Researcher: The target is a putative pre-16S rRNA nuclease from Actinomycetota, or possibly one domain of it: MITKGRRLALDYGLVRIGVAVSDPDGQFVFPVTTLDSSDWESGLSDLIVEYSPVTLYIGYPITLTGNVGSAANLARDFAIEVSEKFHGPIRLIDERLSTKSAAMQLRDGGKREREARKEIDAVAASVLLEQALMTEKNTGQLAGSEIS

The starting design is a 94-residue minibinder: NRLARELFKAAEIFGGLVEEKAKDPEADEEFFIYFFLFDFAYRMAKKIRKYLKERGELTEEEEREYREIKRVYKAGSKEYKRKARREARREARQ

Modelled complex:
Amino acid sequence: MITKGRRLALDYGLVRIGVAVSDPDGQFVFPVTTLDSSDWESGLSDLIVEYSPVTLYIGYPITLTGNVGSAANLARDFAIEVSEKFHGPIRLIDERLSTKSAAMQLRDGGKREREARKEIDAVAASVLLEQALMTEKNTGQLAGSEIS
Amino acid sequence: NRLARELFKAAEIFGGLVEEKAKDPEADEEFFIYFFLFDFAYRMAKKIRKYLKERGELTEEEEREYREIKRVYKAGSKEYKRKARREARREARQ
């Protein structure tokens, strides 16, 4: 049985982490913010206090060729560090299921795209979260896989 | 309420990017990527607008913002279909 409550999604990247949150009933997803991958701990702690999520979803980027080596290891290491701050379920999501979002993360466009990067990253996390919520509804189980 | 405002803001930003890339004949790839994000944000904004309206909590400013997002979405959707049909014809010739 899946616990009712908000989900928080973290779209992990080498430079930035996009953040999205759901409502307690899982009807809506919202872009929230972007964290600096080199300085995320206090920001994540603040988000956990503010939203009191029952589950965290962590997505990791995979190249279009499916090379999951070092990126997957870095995301798993990030998830282990997150588990020190959050004691509910933490699930890892393979972002290959969101191919257009992955292609978007590999592209850094002109000035306007750079100025909108925070919103781009947060909405990418929202797409991840919506897909995870659909999986919960369709299967009755949390999306993704356990850290170990 | 702050979360709804952030979503409307994201939809407006992506709508602008879609409009910009629609005008650039060399930016079809960017157009498709930004339209994907815009379509996502628009669908969430539509759900949230309906929810707030049913509860009597939708402000006139929010309704005005939604109508502008919707107007831009309709134009972008037409351009998306035009570009997608052109791409399908190109692939069929190969």
């Amino acid at each position: 049985m899946i616990t009712k409550g908000r989900r928080l999604a973290l779209d992990y990247g080498l430079v930035r982490i996009g953040v999205a949150v759901s409502d307690p009933d899982g009807q809506f997803v919202f872009p929230v913010t972007t964290l600096d991958s080199s300085d995320w701990e206090s920001g994540l702690s603040d988000l956990i206090v503010e939203y009191s999520p029952v589950t965290l979803y962590i997505g990791y980027p995979i190249t279009l060729t499916g090379n999951v080596g070092s990126a997957a290891n870095l995301a798993r290491d990030f998830a282990i560090e997150v588990s020190e701050k959050f004691h509910g379920p933490i699930r890892l999501i393979d972002e290959r299921l969101s191919t257009k979002s992955a292609a978007m993360q590999l592209r850094d466009g002109g000035k306007r795209e750079r100025e909108a990067r925070k919103e781009i990253d947060a909405v990418a996390a929202s797409v991840l979260l919506e897909q995870a919520l659909m999986t919960e509804k369709n299967t009755g189980q949390l999306a993704g896989s356990e850290i170990s | 309420n702050r979360l709804a405002r952030e979503l409307f803001k994201a939809a407006e930003i992506f709508g602008g990017l879609v409009e910009e890339k629609a005008k650039d004949p060399e930016a079809d790839e960017e157009f498709f990527i930004y339209f994907f994000l815009f379509d996502f944000a628009y669908r969430m904004a539509k759900k949230i607008r309906k929810y707030l309206k049913e509860r009597g909590e939708l402000t006139e400013e929010e309704e005005r913002e939604y109508r502008e997002i919707k107007r831009v979405y309709k134009a972008g959707s037409k351009e998306y279909k035009r570009k997608a049909r052109r791409e399908a014809r190109r692939e069929a010739r190969q």

Where does it sit?

Modeller: Two binder helices and the opening loop cover the target's strand residues V29 to P31, nearby F28 and Y51, and a helical stretch from R112 to E130. All structures and binding outcomes here are computational estimates, and none has been measured.

Researcher: What does the swap E29Q do? Binder E29, in helix 2, has no stable contact with the target.

Modeller: Computed binding holds about level. Q29 only grazes target L106, so its charge probably matters little.

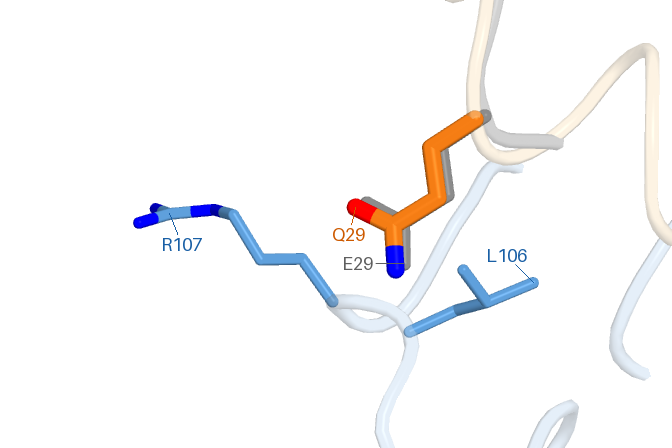
E29Q near target L106 and R107, with the old side chain gray, the new one orange and target residues blue. Each close-up shows one of several predicted models, with close polar atoms joined by dashes; a bond that most other predictions lack is treated as absent in the text.

Researcher: And R2A? In the binder's opening loop, R2 forms a salt bridge with target E50 and a hydrogen bond to target Y51.

Modeller: Predicted affinity hardly moves. Alanine loses both links, which suggests they contribute little, as is common for exposed polar pairs.

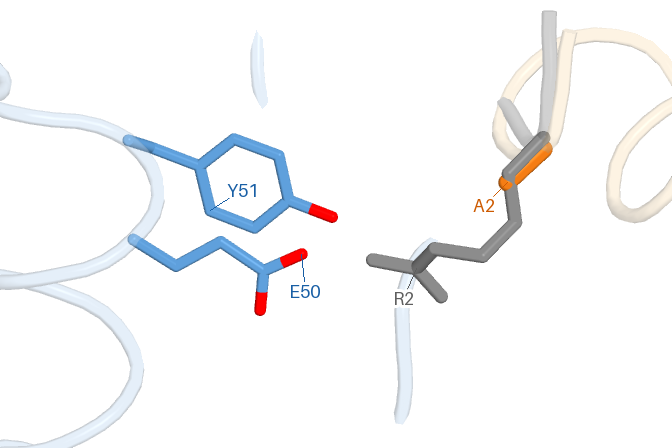
R2A beside target E50 and Y51.

Researcher: Take A10H with E29D. Binder A10, in helix 1, brushes target P31 and V123, while E29 has no lasting partner.

Modeller: The modelled interaction gets weaker. H10 presses against target P31, E119 and V123, D29 skims L106, and binder K9 loses its salt bridge to E119. Histidine may crowd a space suited to alanine, though neither swap is tested alone.

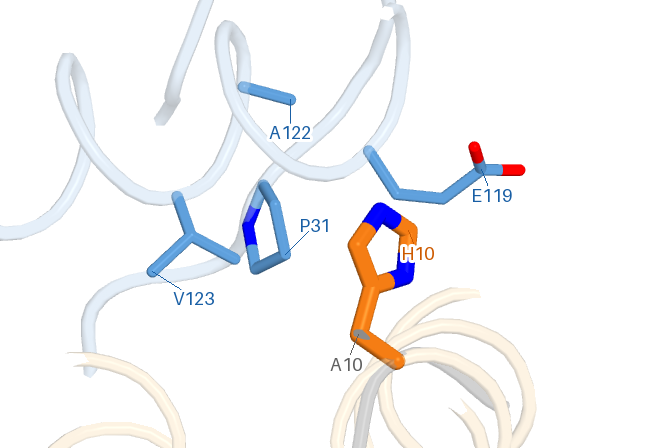
A10H among target P31, E119, A122 and V123.

Researcher: What about E30D, F36L and I48A, all in helix 2? E30 has no steady partner, F36 rests on target V127, and I48 on target F28 and F30.

Modeller: Computed binding goes down sharply. D30 reaches target L106, but L36 loses contact and A48 barely meets F28. Binder L3 also leaves target V21 and Y51, and binder L7 moves from P31 to F30. Shrinking two hydrophobic side chains plausibly loosens the packing, but I cannot divide the blame.

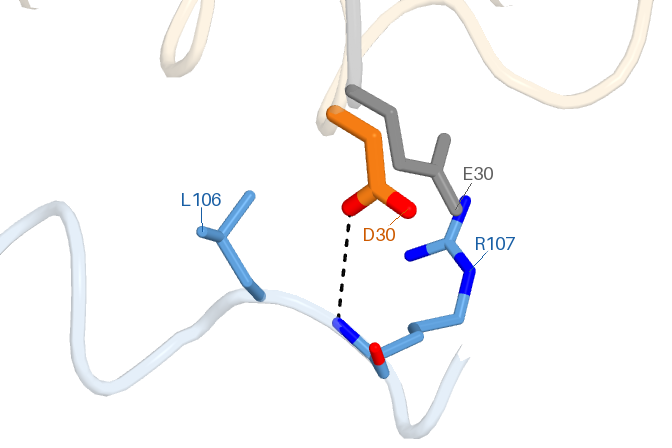
E30D near target L106 and R107.

Researcher: How does E30H fare, replacing that same unengaged glutamate?

Modeller: The predicted complex is about as stable as before. H30 lies against target L106 and hydrogen-bonds to the R107 backbone, while binder K21 trades its E113 salt bridge for contacts with G109. Gains and losses may cancel.

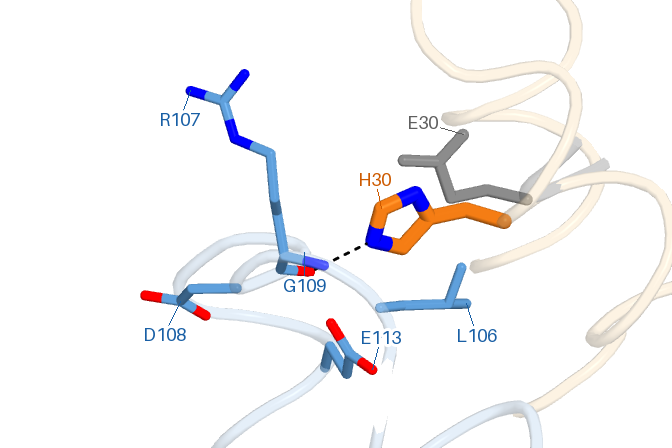
E30H with target L106, R107, D108, G109 and E113.

Researcher: Consider L3F, A4D and I48N. Loop residue L3 nestles against target V21, F30 and Y51, A4 in helix 1 grazes F30, and I48 covers F28 and F30.

Modeller: This mutant is expected to reduce affinity greatly. F3 holds no stable contact, D4 and N48 only skim the aromatic rings, and binder E6 comes near the like-charged target E119. Poorer coverage of the hydrophobic patch is a likely cause, with no one swap singled out.

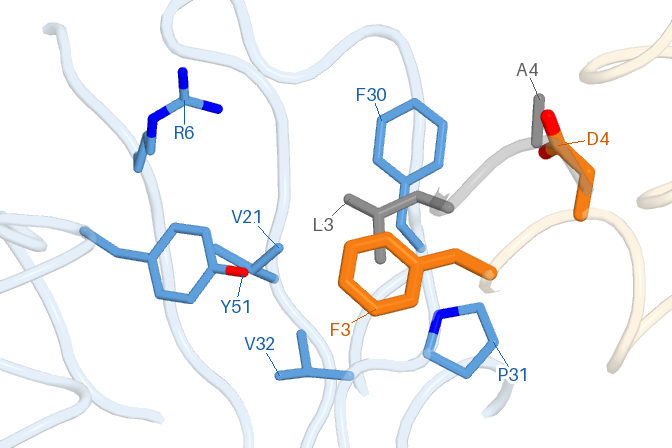
L3F and A4D near target R6, V21, F30, P31, V32 and Y51.

Researcher: What if R2S comes with Y34H? R2 links to target E50 and Y51, and Y34, in helix 2, leans on and hydrogen-bonds to target E113.

Modeller: The pair is predicted to destabilize the complex. S2 loses both links, while H34 keeps the E113 contacts and adds target L106. Since R2A is tolerated, suspicion falls on Y34H, but the contacts don't explain the drop.

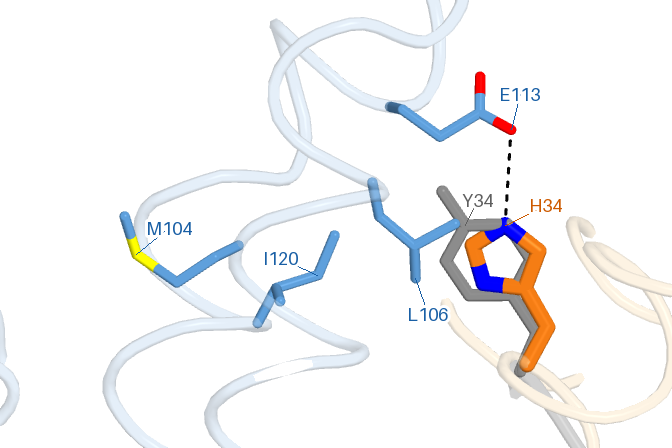
Y34H among target M104, L106, E113 and I120.

Researcher: And A4V alone, where the binder's alanine just brushes target F30?

Modeller: It is expected to enhance affinity, and this mutant becomes the incumbent, the best design so far and the base for further swaps. V4 still only brushes F30. Extra hydrophobic surface beside the ring might help, but the contacts show no clear cause.

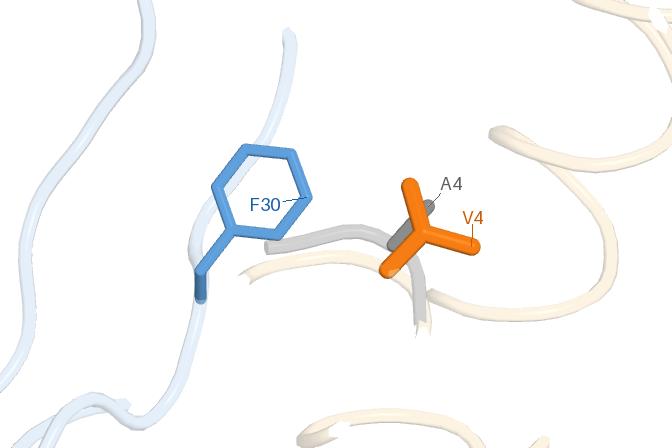
A4V beside target F30.

Researcher: On that background, what do F14R and E30L do? F14, in helix 1, sits against target E119, I120 and V123, and E30 now touches target L106.

Modeller: Computed binding is much the same, although the pose shifts. R14 forms a salt bridge with E119, binder K9 loses its own, and L30 grazes target E113. New packing by binder V4, I33 and F36 may offset the lost ring. The incumbent stays.

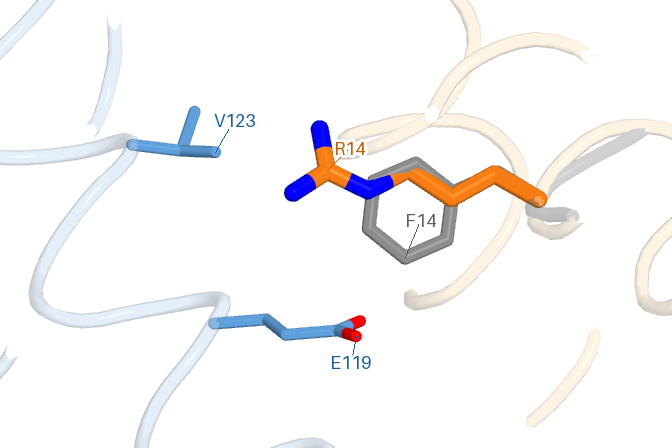
F14R with target E119 and V123, the old binder laid onto the new pose.

Researcher: What about M44F? This helix 2 methionine lies on target F28 and V29.

Modeller: Computed binding goes down. F44 keeps both contacts and adds target E130. A rigid, nonpolar ring may fit poorly beside that carboxylate.

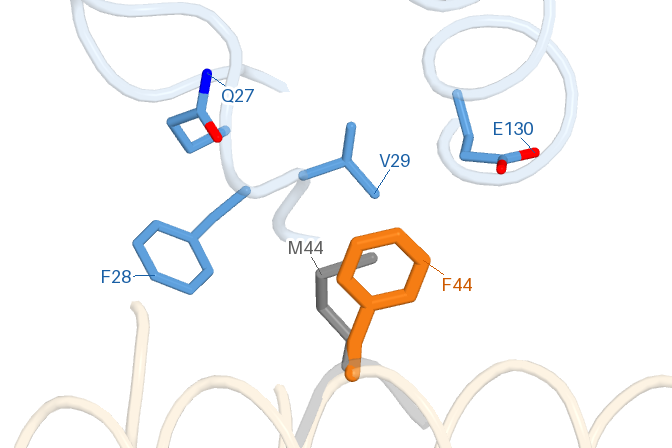
M44F among target Q27, F28, V29 and E130.

Researcher: And K21H, where the helix 1 lysine makes a salt bridge with target E113?

Modeller: No real change in affinity is predicted. H21 touches and hydrogen-bonds to E113, apparently an adequate substitute for the charge pair.

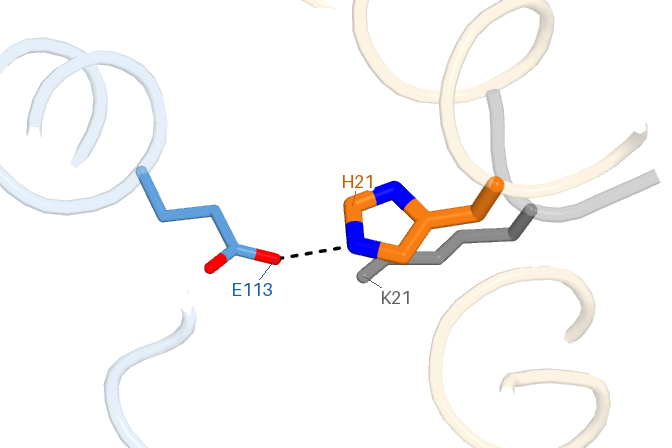
K21H beside target E113.

Researcher: How about I13T? Binder I13, also in helix 1, contacts target A116 and E119.

Modeller: The modelled interaction stays about as strong. T13 retains only A116, so packing against E119 from here seems dispensable.

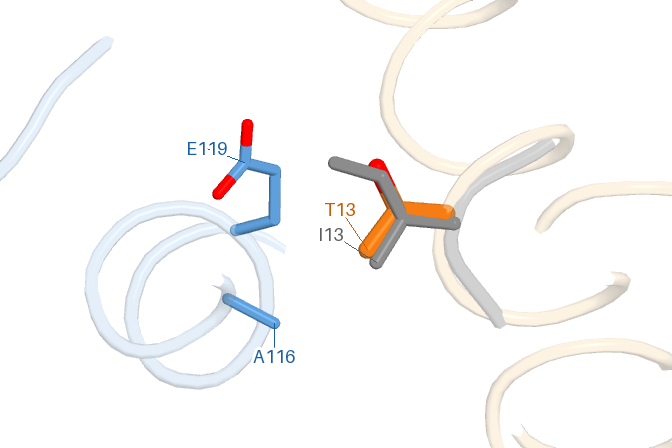
I13T near target A116 and E119.

Researcher: What does L3D do to the leucine's hold on target V21, F30 and Y51?

Modeller: Expected affinity is essentially unchanged. D3 still meets F30 and hydrogen-bonds to Y51, perhaps making up for the lost hydrophobic contact.

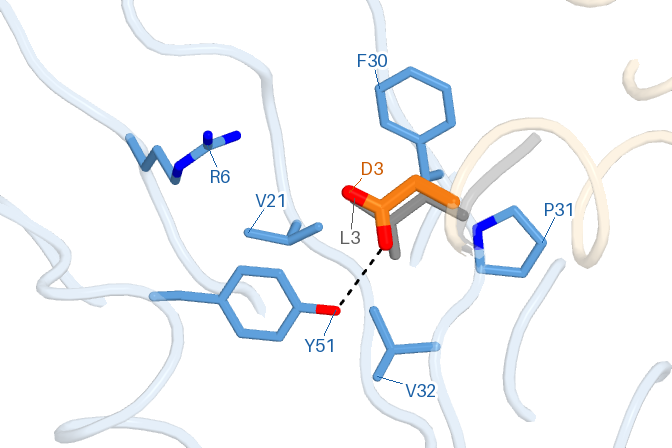
L3D with target R6, V21, F30, P31, V32 and Y51.

Researcher: Take F40V with R49Y, both in helix 2. F40 spans target V123, S126, V127 and E130, while R49 has no regular contact.

Modeller: Computed binding neither rises nor falls appreciably, so neither swap is kept. V40 holds V123 and V127, Y49 stays unengaged, and binder Y34 loses target E113. Binder M44 now reaches S126 and V127, possibly filling room the ring leaves.

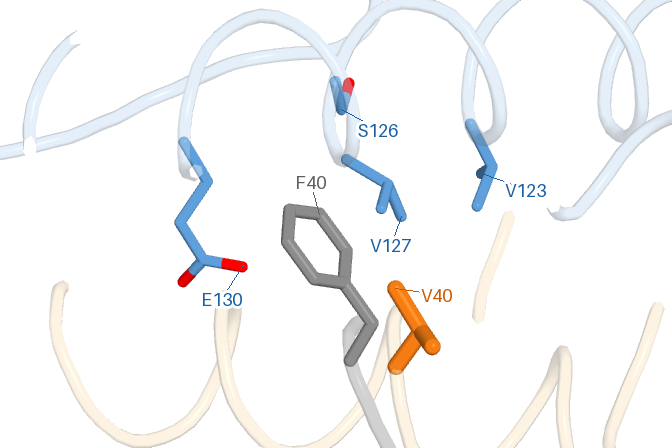
F40V against target V123, S126, V127 and E130.

Researcher: And F40V with M44Q? F40 has those same four partners, and M44 rests on target F28 and V29.

Modeller: The modelled interaction gets stronger, and both swaps enter the incumbent. V40 again holds V123 and V127, while Q44 hydrogen-bonds to target S126 and E130. An amide suits these polar groups, and valine may clear its way. The previous mutant points toward Q44 as the contributor, but it is never tested without V40.

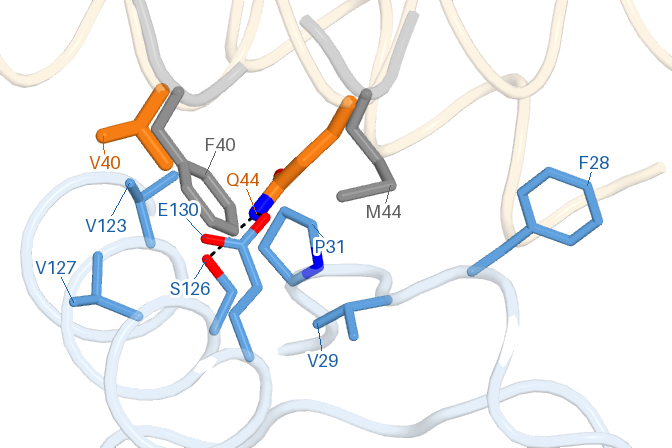
F40V and M44Q with target F28, V29, P31, V123, S126, V127 and E130.

Researcher: What about L3P, F14I and I48V? L3 touches target V21, F30 and Y51; F14 touches E119, I120 and V123; and I48 touches F28 and F30.

Modeller: Together they are predicted to stabilize the complex, and all three are carried forward. Each keeps its predecessor's partners, while binder R2 leaves target E50 and Y51 for F30. Proline may stiffen the loop, and the smaller hydrophobic side chains may fit more snugly, but their effects cannot be separated.

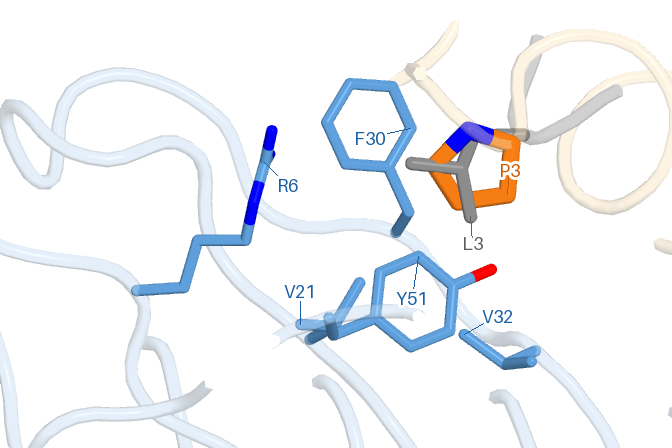
L3P with target R6, V21, F30, V32 and Y51.

Researcher: Which design comes out best overall?

Modeller: That one, carrying L3P, A4V, F14I, F40V, M44Q and I48V. Its modelled interface is confident, and its computed binding is far stronger than the starting design's. Its sequence is: NRPVRELFKAAEIIGGLVEEKAKDPEADEEFFIYFFLFDVAYRQAKKVRKYLKERGELTEEEEREYREIKRVYKAGSKEYKRKARREARREARQ

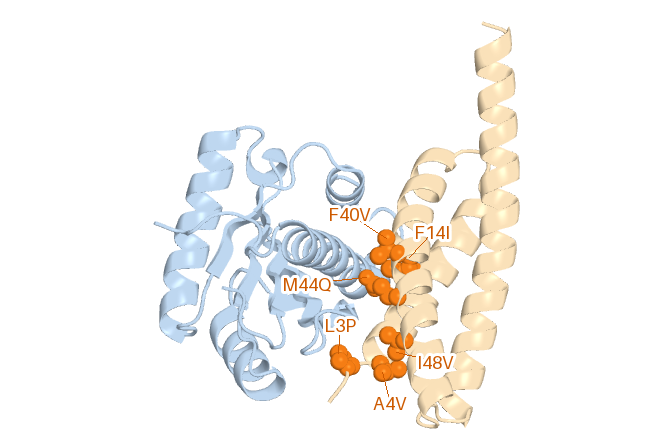
The final complex, with the target pale blue, the binder pale orange and side chains that differ from the start as orange spheres.

Researcher: So what does this target want from a binder?

Modeller: The predictions favor compact hydrophobic coverage of two patches. Binder P3, V4, L7 and V48 lie over or beside the patch around target F28 and F30, while binder I14, L37 and V40 gather around target V123. At the polar margin, they favor glutamine at binder 44, paired with V40, to hydrogen-bond with target S126 and E130. Binder R43, E20 and K21 form salt bridges with target E130, R112 and E113, although the charges at binder 2 and 21 appear replaceable.

They disfavor phenylalanine at binder 44. More tentatively, since these swaps come only in combinations, they argue against histidine at 10 or 34, alanine or asparagine at 48, phenylalanine at 3, aspartate at 4 and leucine at 36.